# Mutating a nanobody against YdfQ

The target is the thioredoxin-like protein YdfQ from Fusobacteriaceae.

Target sequence: MELKEVKKGKFSFVYISRDDCSVCHVLLPKLKKLSERYPKADFIGIDLEVVPQAAGEFSVFSIPALIVYSEGKELYRGARFFNMGELEGKLDRYYSAIFD

Starting nanobody, numbered sequentially along the chain: DVQLVESGGGLVQAGGSLGLSCAASGTIGEVYKMGWYRQAPGKQREMVATSSIRGRIHYADSAKGRFTISRDNAKNTVYLQMNSLKPEDTAVYYCNYDELSSGLVIRFYWGQGTQVTVSS

A model of the two together, with the target as the first chain:
Amino acid sequence: MELKEVKKGKFSFVYISRDDCSVCHVLLPKLKKLSERYPKADFIGIDLEVVPQAAGEFSVFSIPALIVYSEGKELYRGARFFNMGELEGKLDRYYSAIFD
Amino acid sequence: DVQLVESGGGLVQAGGSLGLSCAASGTIGEVYKMGWYRQAPGKQREMVATSSIRGRIHYADSAKGRFTISRDNAKNTVYLQMNSLKPEDTAVYYCNYDELSSGLVIRFYWGQGTQVTVSS
Repeated sequence: MELKEVKKGKFSFVYISRDDCSVCHVLLPKLKKLSERYPKADFIGIDLEVVPQAAGEFSVFSIPALIVYSEGKELYRGARFFNMGELEGKLDRYYSAIFD
Repeated sequence: DVQLVESGGGLVQAGGSLGLSCAASGTIGEVYKMGWYRQAPGKQREMVATSSIRGRIHYADSAKGRFTISRDNAKNTVYLQMNSLKPEDTAVYYCNYDELSSGLVIRFYWGQGTQVTVSS
């Protein structure tokens, strides 16, 4: 899958990290758990050590980063620290608007 | 698809040891990360130990010095040796496998979990 194709899905979470990032390891299970609330969404992880060009493709300057796309449109972007309750509220609204 | 089966949980006294194992079966793809997470009642699931790309190992602060993760790639099995157990280690322990596909992590698998209970 090309990096551009990651943005095209109906509803996608793009999680950008590095393996040597300790904050990334703490956040990942929380995001994986959160994603279970959105079964029609795709969750896509990208490690910048494996795919360094993703930093440019997604305009990511800080990690961990979470970007939410629907059909090429960026709906959400966050980096480093996340308010999980606020994020969940936004995702609920987006998901309902897209699939209901 | 991949099926993960955890084993080795049980009841143990504080200060004791347990060894967990997780065997992966089915169509095993390229491994980005395998590891162990745990969830205590009323708490969020947290990382305990992972073995990721190029053999890097990460431990939660609560596990460092007491827990050791290892893998047997021939058997597609990951292990967690837990020593000096404390009541705070009581949780359901889940095995996790994150699969690479064309450089992306697009599939992740969880086992059903194995209960570890540490009594004082």

All structures and binding outcomes here are computed predictions, not measurements.

## S52K

Q: The binder's S52, in CDR2, hydrogen-bonds to target D19. Is S52K likely to harm binding?

A: Yes, likely very harmful. The mutant has no reliable bound pose. Lysine's charge suits aspartate, but its length may not fit here. The starting nanobody remains the working design, the basis for each mutant until one improves on it.

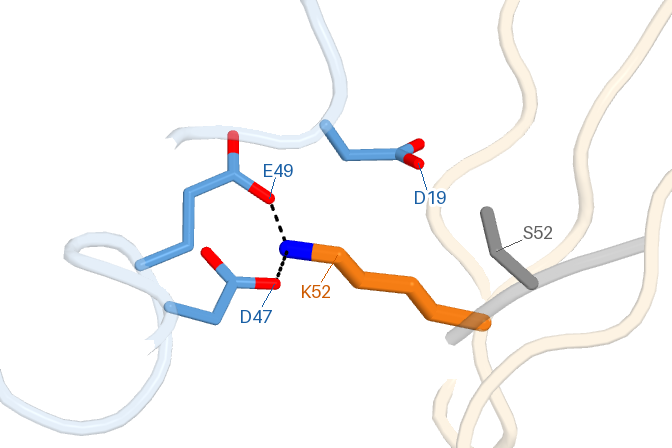
S52K near target D19, D47 and E49, with the old side chain gray, the new one orange and target residues blue. In every panel, a dashed line is a polar contact in that particular model; the text goes by what most predictions agree on, which may be fewer bonds.

## K33W and D98W

Q: The binder's K33 (CDR1) grazes target H25 and L28, while its D98 (CDR3) forms a salt bridge with target K32. Plainly, does tryptophan at both positions help or harm?

A: It harms predicted binding. W33 hydrogen-bonds to and rests against target D19 and H25, and W98 meets target L28. Target K32 loses its bonds to binder positions 98 and 96, a possible cause, though neither mutation can be blamed alone.

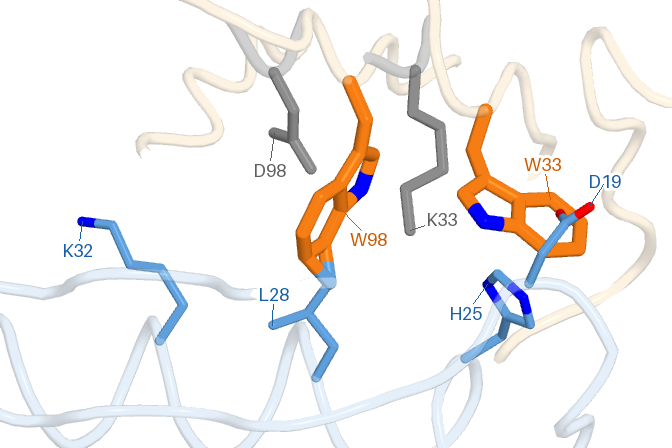
K33W and D98W with target D19, H25, L28 and K32.

## Y32I

Q: In CDR1, binder Y32 lies against target D47 and hydrogen-bonds to it. Would you call Y32I a gain or a loss?

A: A large predicted loss, with no convincing complex. Isoleucine has neither the ring nor the hydroxyl, so it probably makes a poor partner for aspartate.

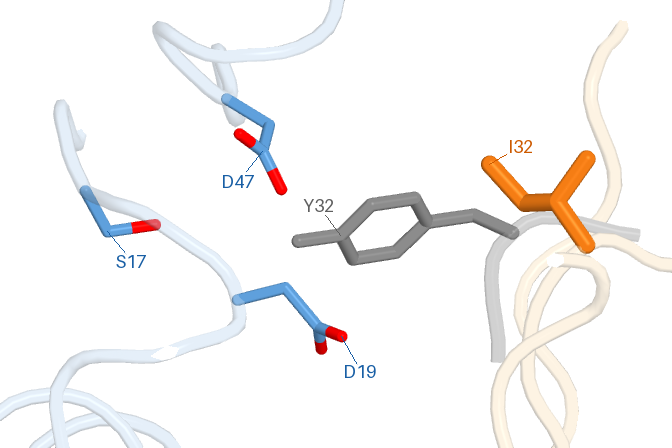
Y32I overlaid on the working design's pose, with target S17, D19 and D47.

## I53S

Q: Binder I53, in CDR2, only brushes target D19 and V50. Does I53S raise, lower or preserve binding?

A: It sharply lowers predicted binding, and the binder cannot be placed reliably. Such faint original contacts do not explain so large an effect.

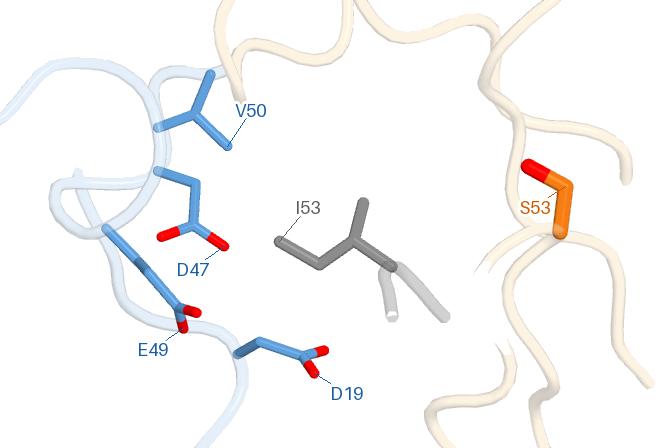
I53S overlaid on the working design's pose, with target D19, D47, E49 and V50.

## I53A

Q: I53A trims the same binder residue, beside target D19 and V50, to a methyl group. Does this favor or disfavor binding?

A: Neither, in the model, so I53 stays. A53 makes no lasting contact. Binder Y32 and S52 lose their hydrogen bonds, while K33 gains a possibly compensating salt bridge to target D19. Isoleucine's bulk seems dispensable, so serine's problem may be its polarity or its effect on loop shape.

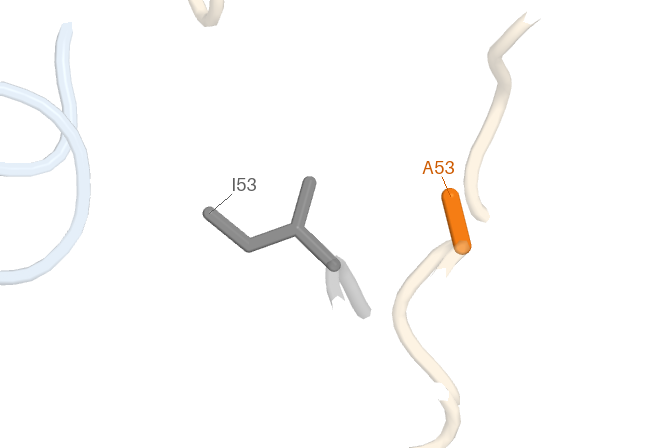
I53A, with the working design overlaid on the mutant's pose.

## Y32R

Q: Y32R puts a positive charge where the binder's tyrosine touches and hydrogen-bonds to target D47. Is it likely to be harmful?

A: Yes, likely harmful. R32 forms a salt bridge with target D47, but binder R54 loses its bridge to target E49, and binder R56 its bridge to target D19. The new charge pair apparently fails to repay those losses.

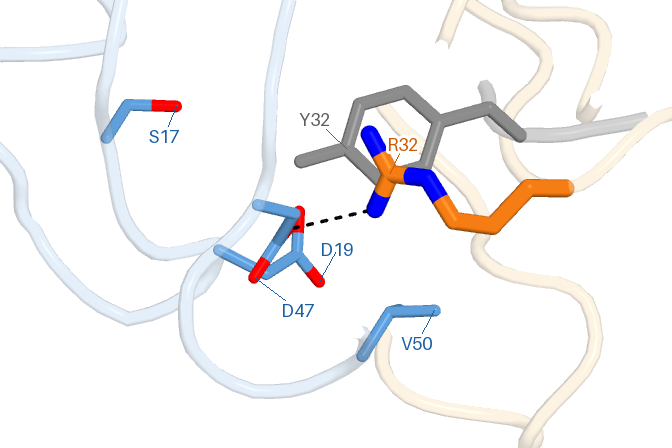
Y32R with target S17, D19, D47 and V50.

## K33L

Q: K33L removes the charge from the CDR1 lysine that skims target H25 and L28. Does it help or harm?

A: It harms modelled binding. L33 finds no stable partner. Binder I53 and R54 reach target V50, but binder Y32 lets go of target D47. The lysine may help position the loops over this acidic patch.

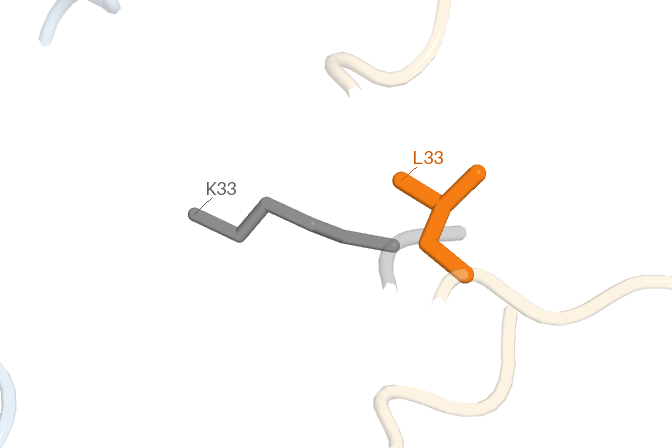
K33L, with the working design overlaid on the mutant's pose.

## D98P

Q: D98P replaces the CDR3 aspartate that pairs with target K32. In your view, is this a gain or a loss?

A: Seemingly a heavy loss, as no dependable pose is predicted. Proline removes the charge and restricts the backbone, which could distort the base of CDR3.

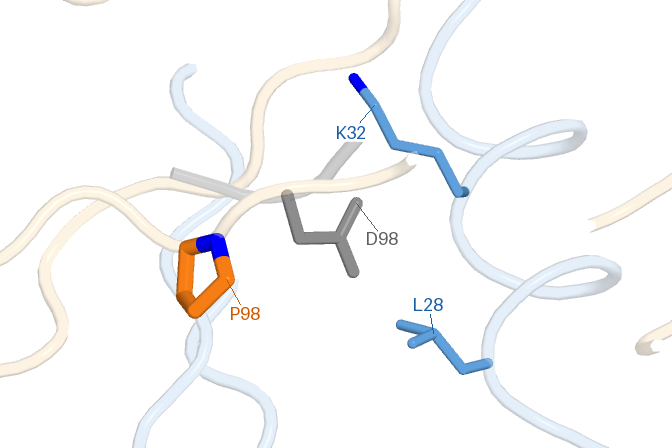
D98P with target L28 and K32.

## Y32W and D98W

Q: Binder Y32 hydrogen-bonds to target D47, and binder D98 pairs with target K32. Does making both tryptophan raise, lower or preserve binding?

A: It greatly lowers expected binding, leaving no clear pose. Bulky rings may disrupt both polar pairings, but their separate effects are unknown.

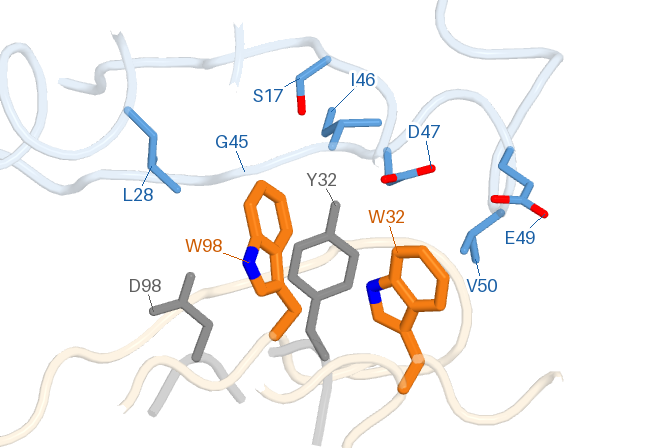
Y32W and D98W with target residues including L28, D47 and E49.

## S52Y

Q: S52Y keeps a hydroxyl at the CDR2 position that hydrogen-bonds to target D19, but adds a ring. Does it favor or disfavor binding?

A: It strongly disfavors predicted binding, and no credible complex emerges. Together with S52K, this suggests there is room only for a small side chain.

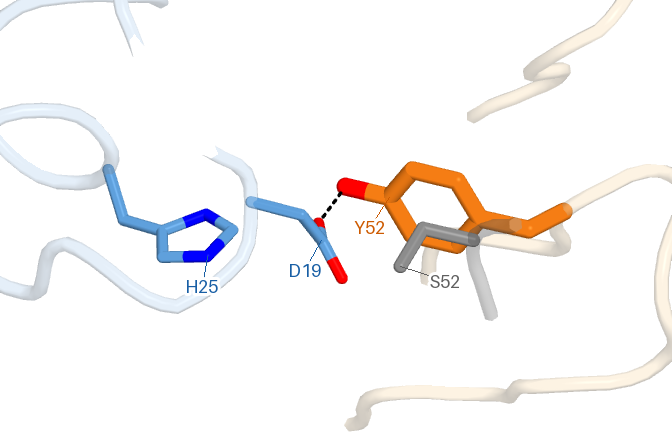
S52Y with target D19 and H25.

## L104E

Q: Binder L104, in CDR3, nestles against target M1, I44 and I46. Is L104E likely to be harmful?

A: Yes, likely severely so. The model finds no firm placement, plausibly because a charge is costly to bury among hydrophobic side chains.

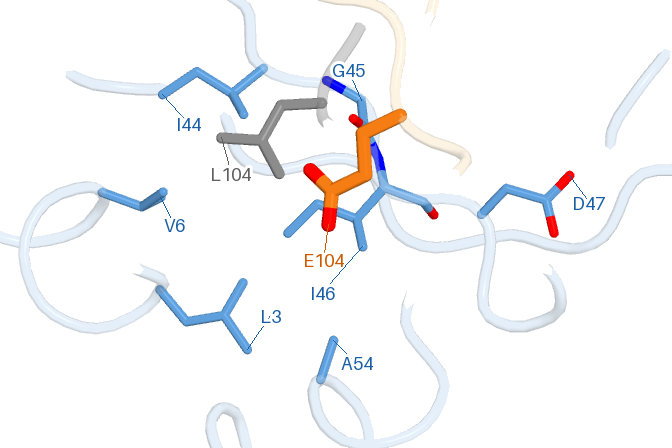
L104E overlaid on the working design's pose, near target L3, V6, I44 and I46.

## E99D

Q: Binder E99, in CDR3, has no consistent contact with the target. Simply put, does shortening it with E99D help or harm?

A: It helps greatly in the prediction, and this mutant becomes the working design. D99 also lacks a steady partner, but binder I106 gains a backbone hydrogen bond with target G45, while L104 and V105 reach target V51 and M1. Binder H58 and N96 lose hydrogen bonds. The shorter side chain may act indirectly, reseating CDR3 along the target's strand.

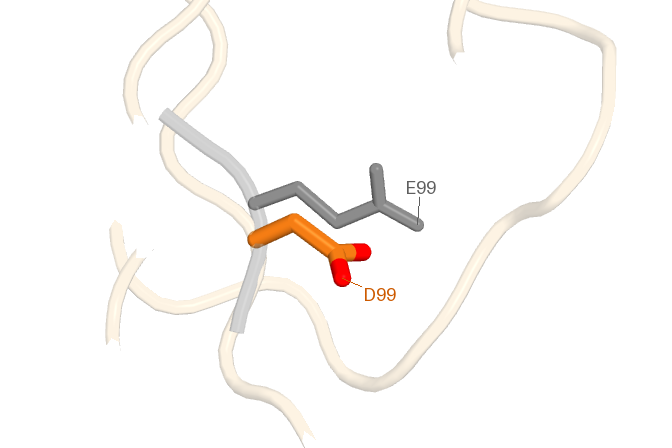
E99D in the binder.

## Y32N

Q: Y32N puts a small polar group in place of the CDR1 ring that meets target D47. Would you judge it a gain or a loss?

A: A large computed loss. N32 holds no contact, the pose shifts, and binder S52 loses its bond to target D19. Asparagine is probably too short to stand in for tyrosine.

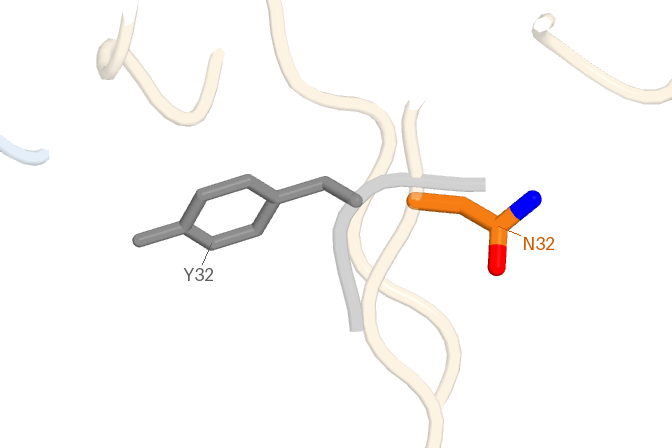
Y32N, with the working design overlaid on the mutant's pose.

## L104G

Q: Binder L104 now leans on target M1 and V51. Does removing its side chain with L104G raise, lower or preserve binding?

A: It roughly preserves predicted binding, and L104 stays. G104 only skims the target, but binder L100 meets target V50 and binder R107 pairs with target D42, perhaps compensating. L104E's trouble may therefore lie more in the added charge than in the lost leucine.

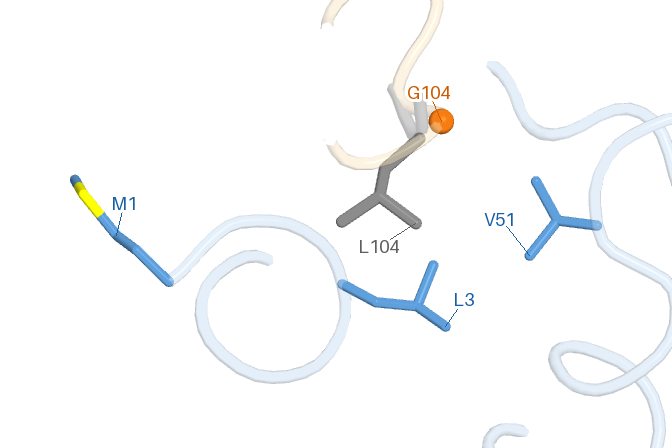
L104G with target M1, L3 and V51.

## S52Y and I106F

Q: Binder S52 hydrogen-bonds to target D19. Binder I106, in CDR3, lies over target G45 and I46, its backbone bonded to G45. Do S52Y and I106F together favor or disfavor binding?

A: They strongly disfavor it in the model, giving no trustworthy pose. S52Y alone is damaging in the starting nanobody, so this says little about I106F.

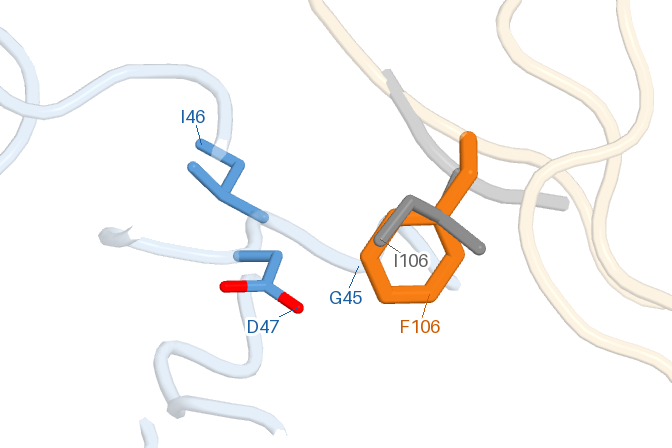
I106F with target G45, I46 and D47.

## R56Y and I106A

Q: Binder R56, in CDR2, forms salt bridges with target D19 and E49, while binder I106 covers target G45 and I46. Is combining R56Y with I106A likely to be harmful?

A: Yes, likely very harmful, with no well-defined complex. Lost charge pairing, reduced packing along the strand, or both could be responsible.

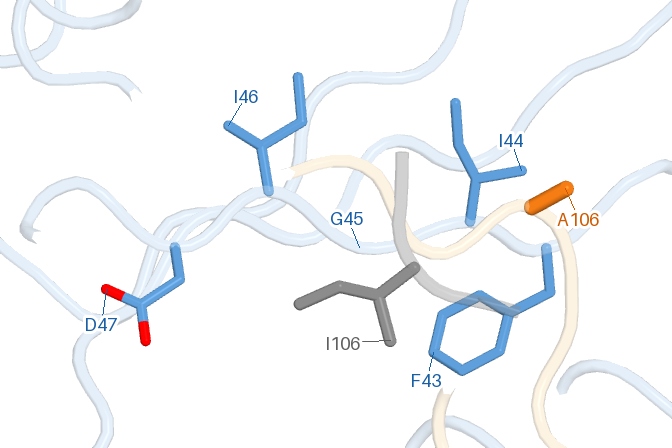
I106A overlaid on the working design's pose, along target F43 to D47.

## K33R

Q: In the working design, binder K33 forms a salt bridge with target D19. Does K33R help or harm?

A: It helps predicted binding and joins E99D in the working design. R33 keeps the bridge and also rests on target H25. Unlike leucine or tryptophan, arginine retains the charge, and its flat tip probably suits the histidine ring.

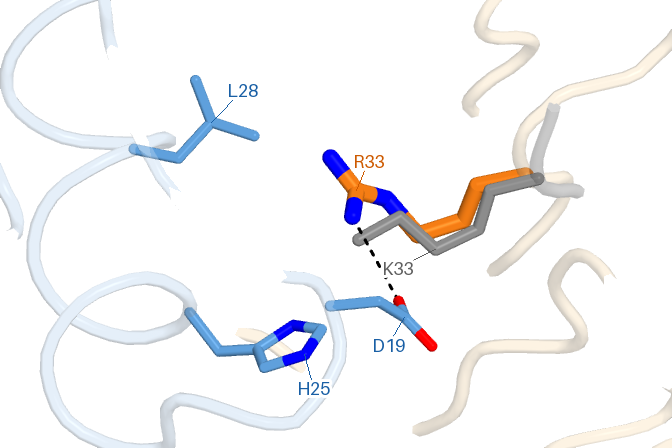
K33R with target D19, H25 and L28.

## E30R and F108Y

Q: Binder E30 (CDR1) has no regular target contact, while binder F108 (CDR3) sits against target L28, K32, F43, I44 and G45. Are E30R and F108Y together a gain or a loss?

A: A predicted gain, and both are carried forward. R30 has no steady contact either, Y108 touches target L28, F43 and G45, and binder R107 gains a salt bridge to target D42. The charge reversal may suit the acidic surface, or the hydroxyl may adjust CDR3, but neither mutation can be credited alone.

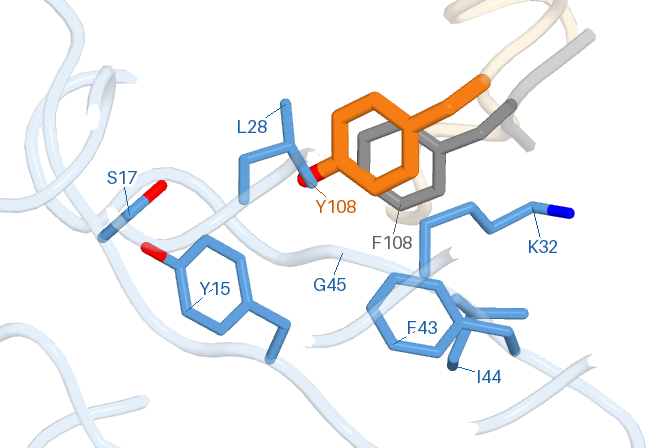
F108Y with target residues including L28, K32, F43 and G45.

## I106H

Q: Binder I106 presses on target G45 and shares a backbone hydrogen bond with it. Does I106H raise, lower or preserve binding?

A: It steeply lowers expected binding, with no reliable pose, so I106 stays. A polar ring may fit poorly where a β-branched hydrophobic residue supports strand pairing.

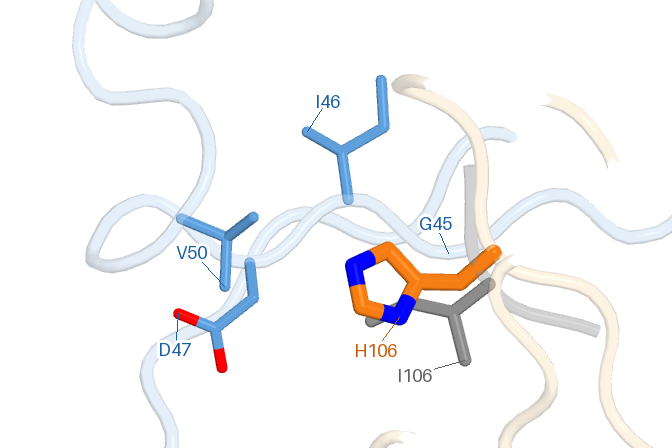
I106H with target G45, I46, D47 and V50.

## What YdfQ wants from a binder

The best design carries E30R, K33R, E99D and F108Y. It is predicted to bind far better than the start, with a confidently modelled interface.

Its sequence: DVQLVESGGGLVQAGGSLGLSCAASGTIGRVYRMGWYRQAPGKQREMVATSSIRGRIHYADSAKGRFTISRDNAKNTVYLQMNSLKPEDTAVYYCNYDDLSSGLVIRYYWGQGTQVTVSS

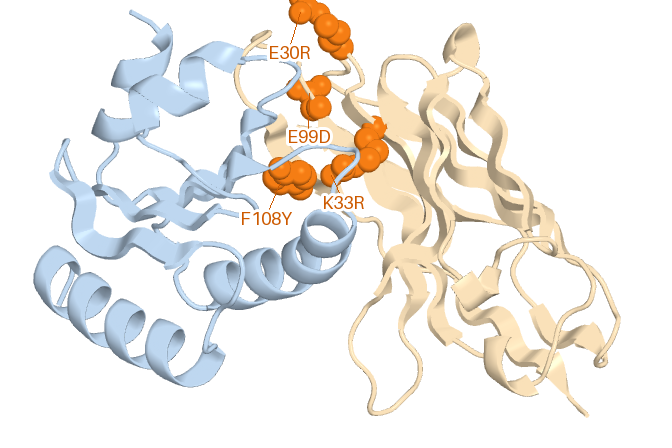
The final complex, with the target pale blue, the binder pale orange and the mutated side chains as orange spheres.

At the target's acidic patch, the predictions favor closely fitted hydrogen-bond donors and positive charges. Binder Y32 serves target D47, binder R33 and a small S52 serve target D19, and binder R54 and R56 serve target E49.

Along the target's strand, they favor binder I106 paired by its backbone with target G45, flanked by hydrophobic V105 and by R107, which reaches target D42. The binder's aromatic Y108, W110 and Y37 cover the surface around target L28, P29 and F43. Aspartate at binder position 99 gives the largest predicted gain, apparently by shaping CDR3.

In the binder, the predictions argue against replacing Y32, enlarging S52 or removing the positive charge at 33. They also disfavor serine at 53, proline at 98, glutamate at 104 and histidine at 106, while tolerating alanine at 53 and glycine at 104.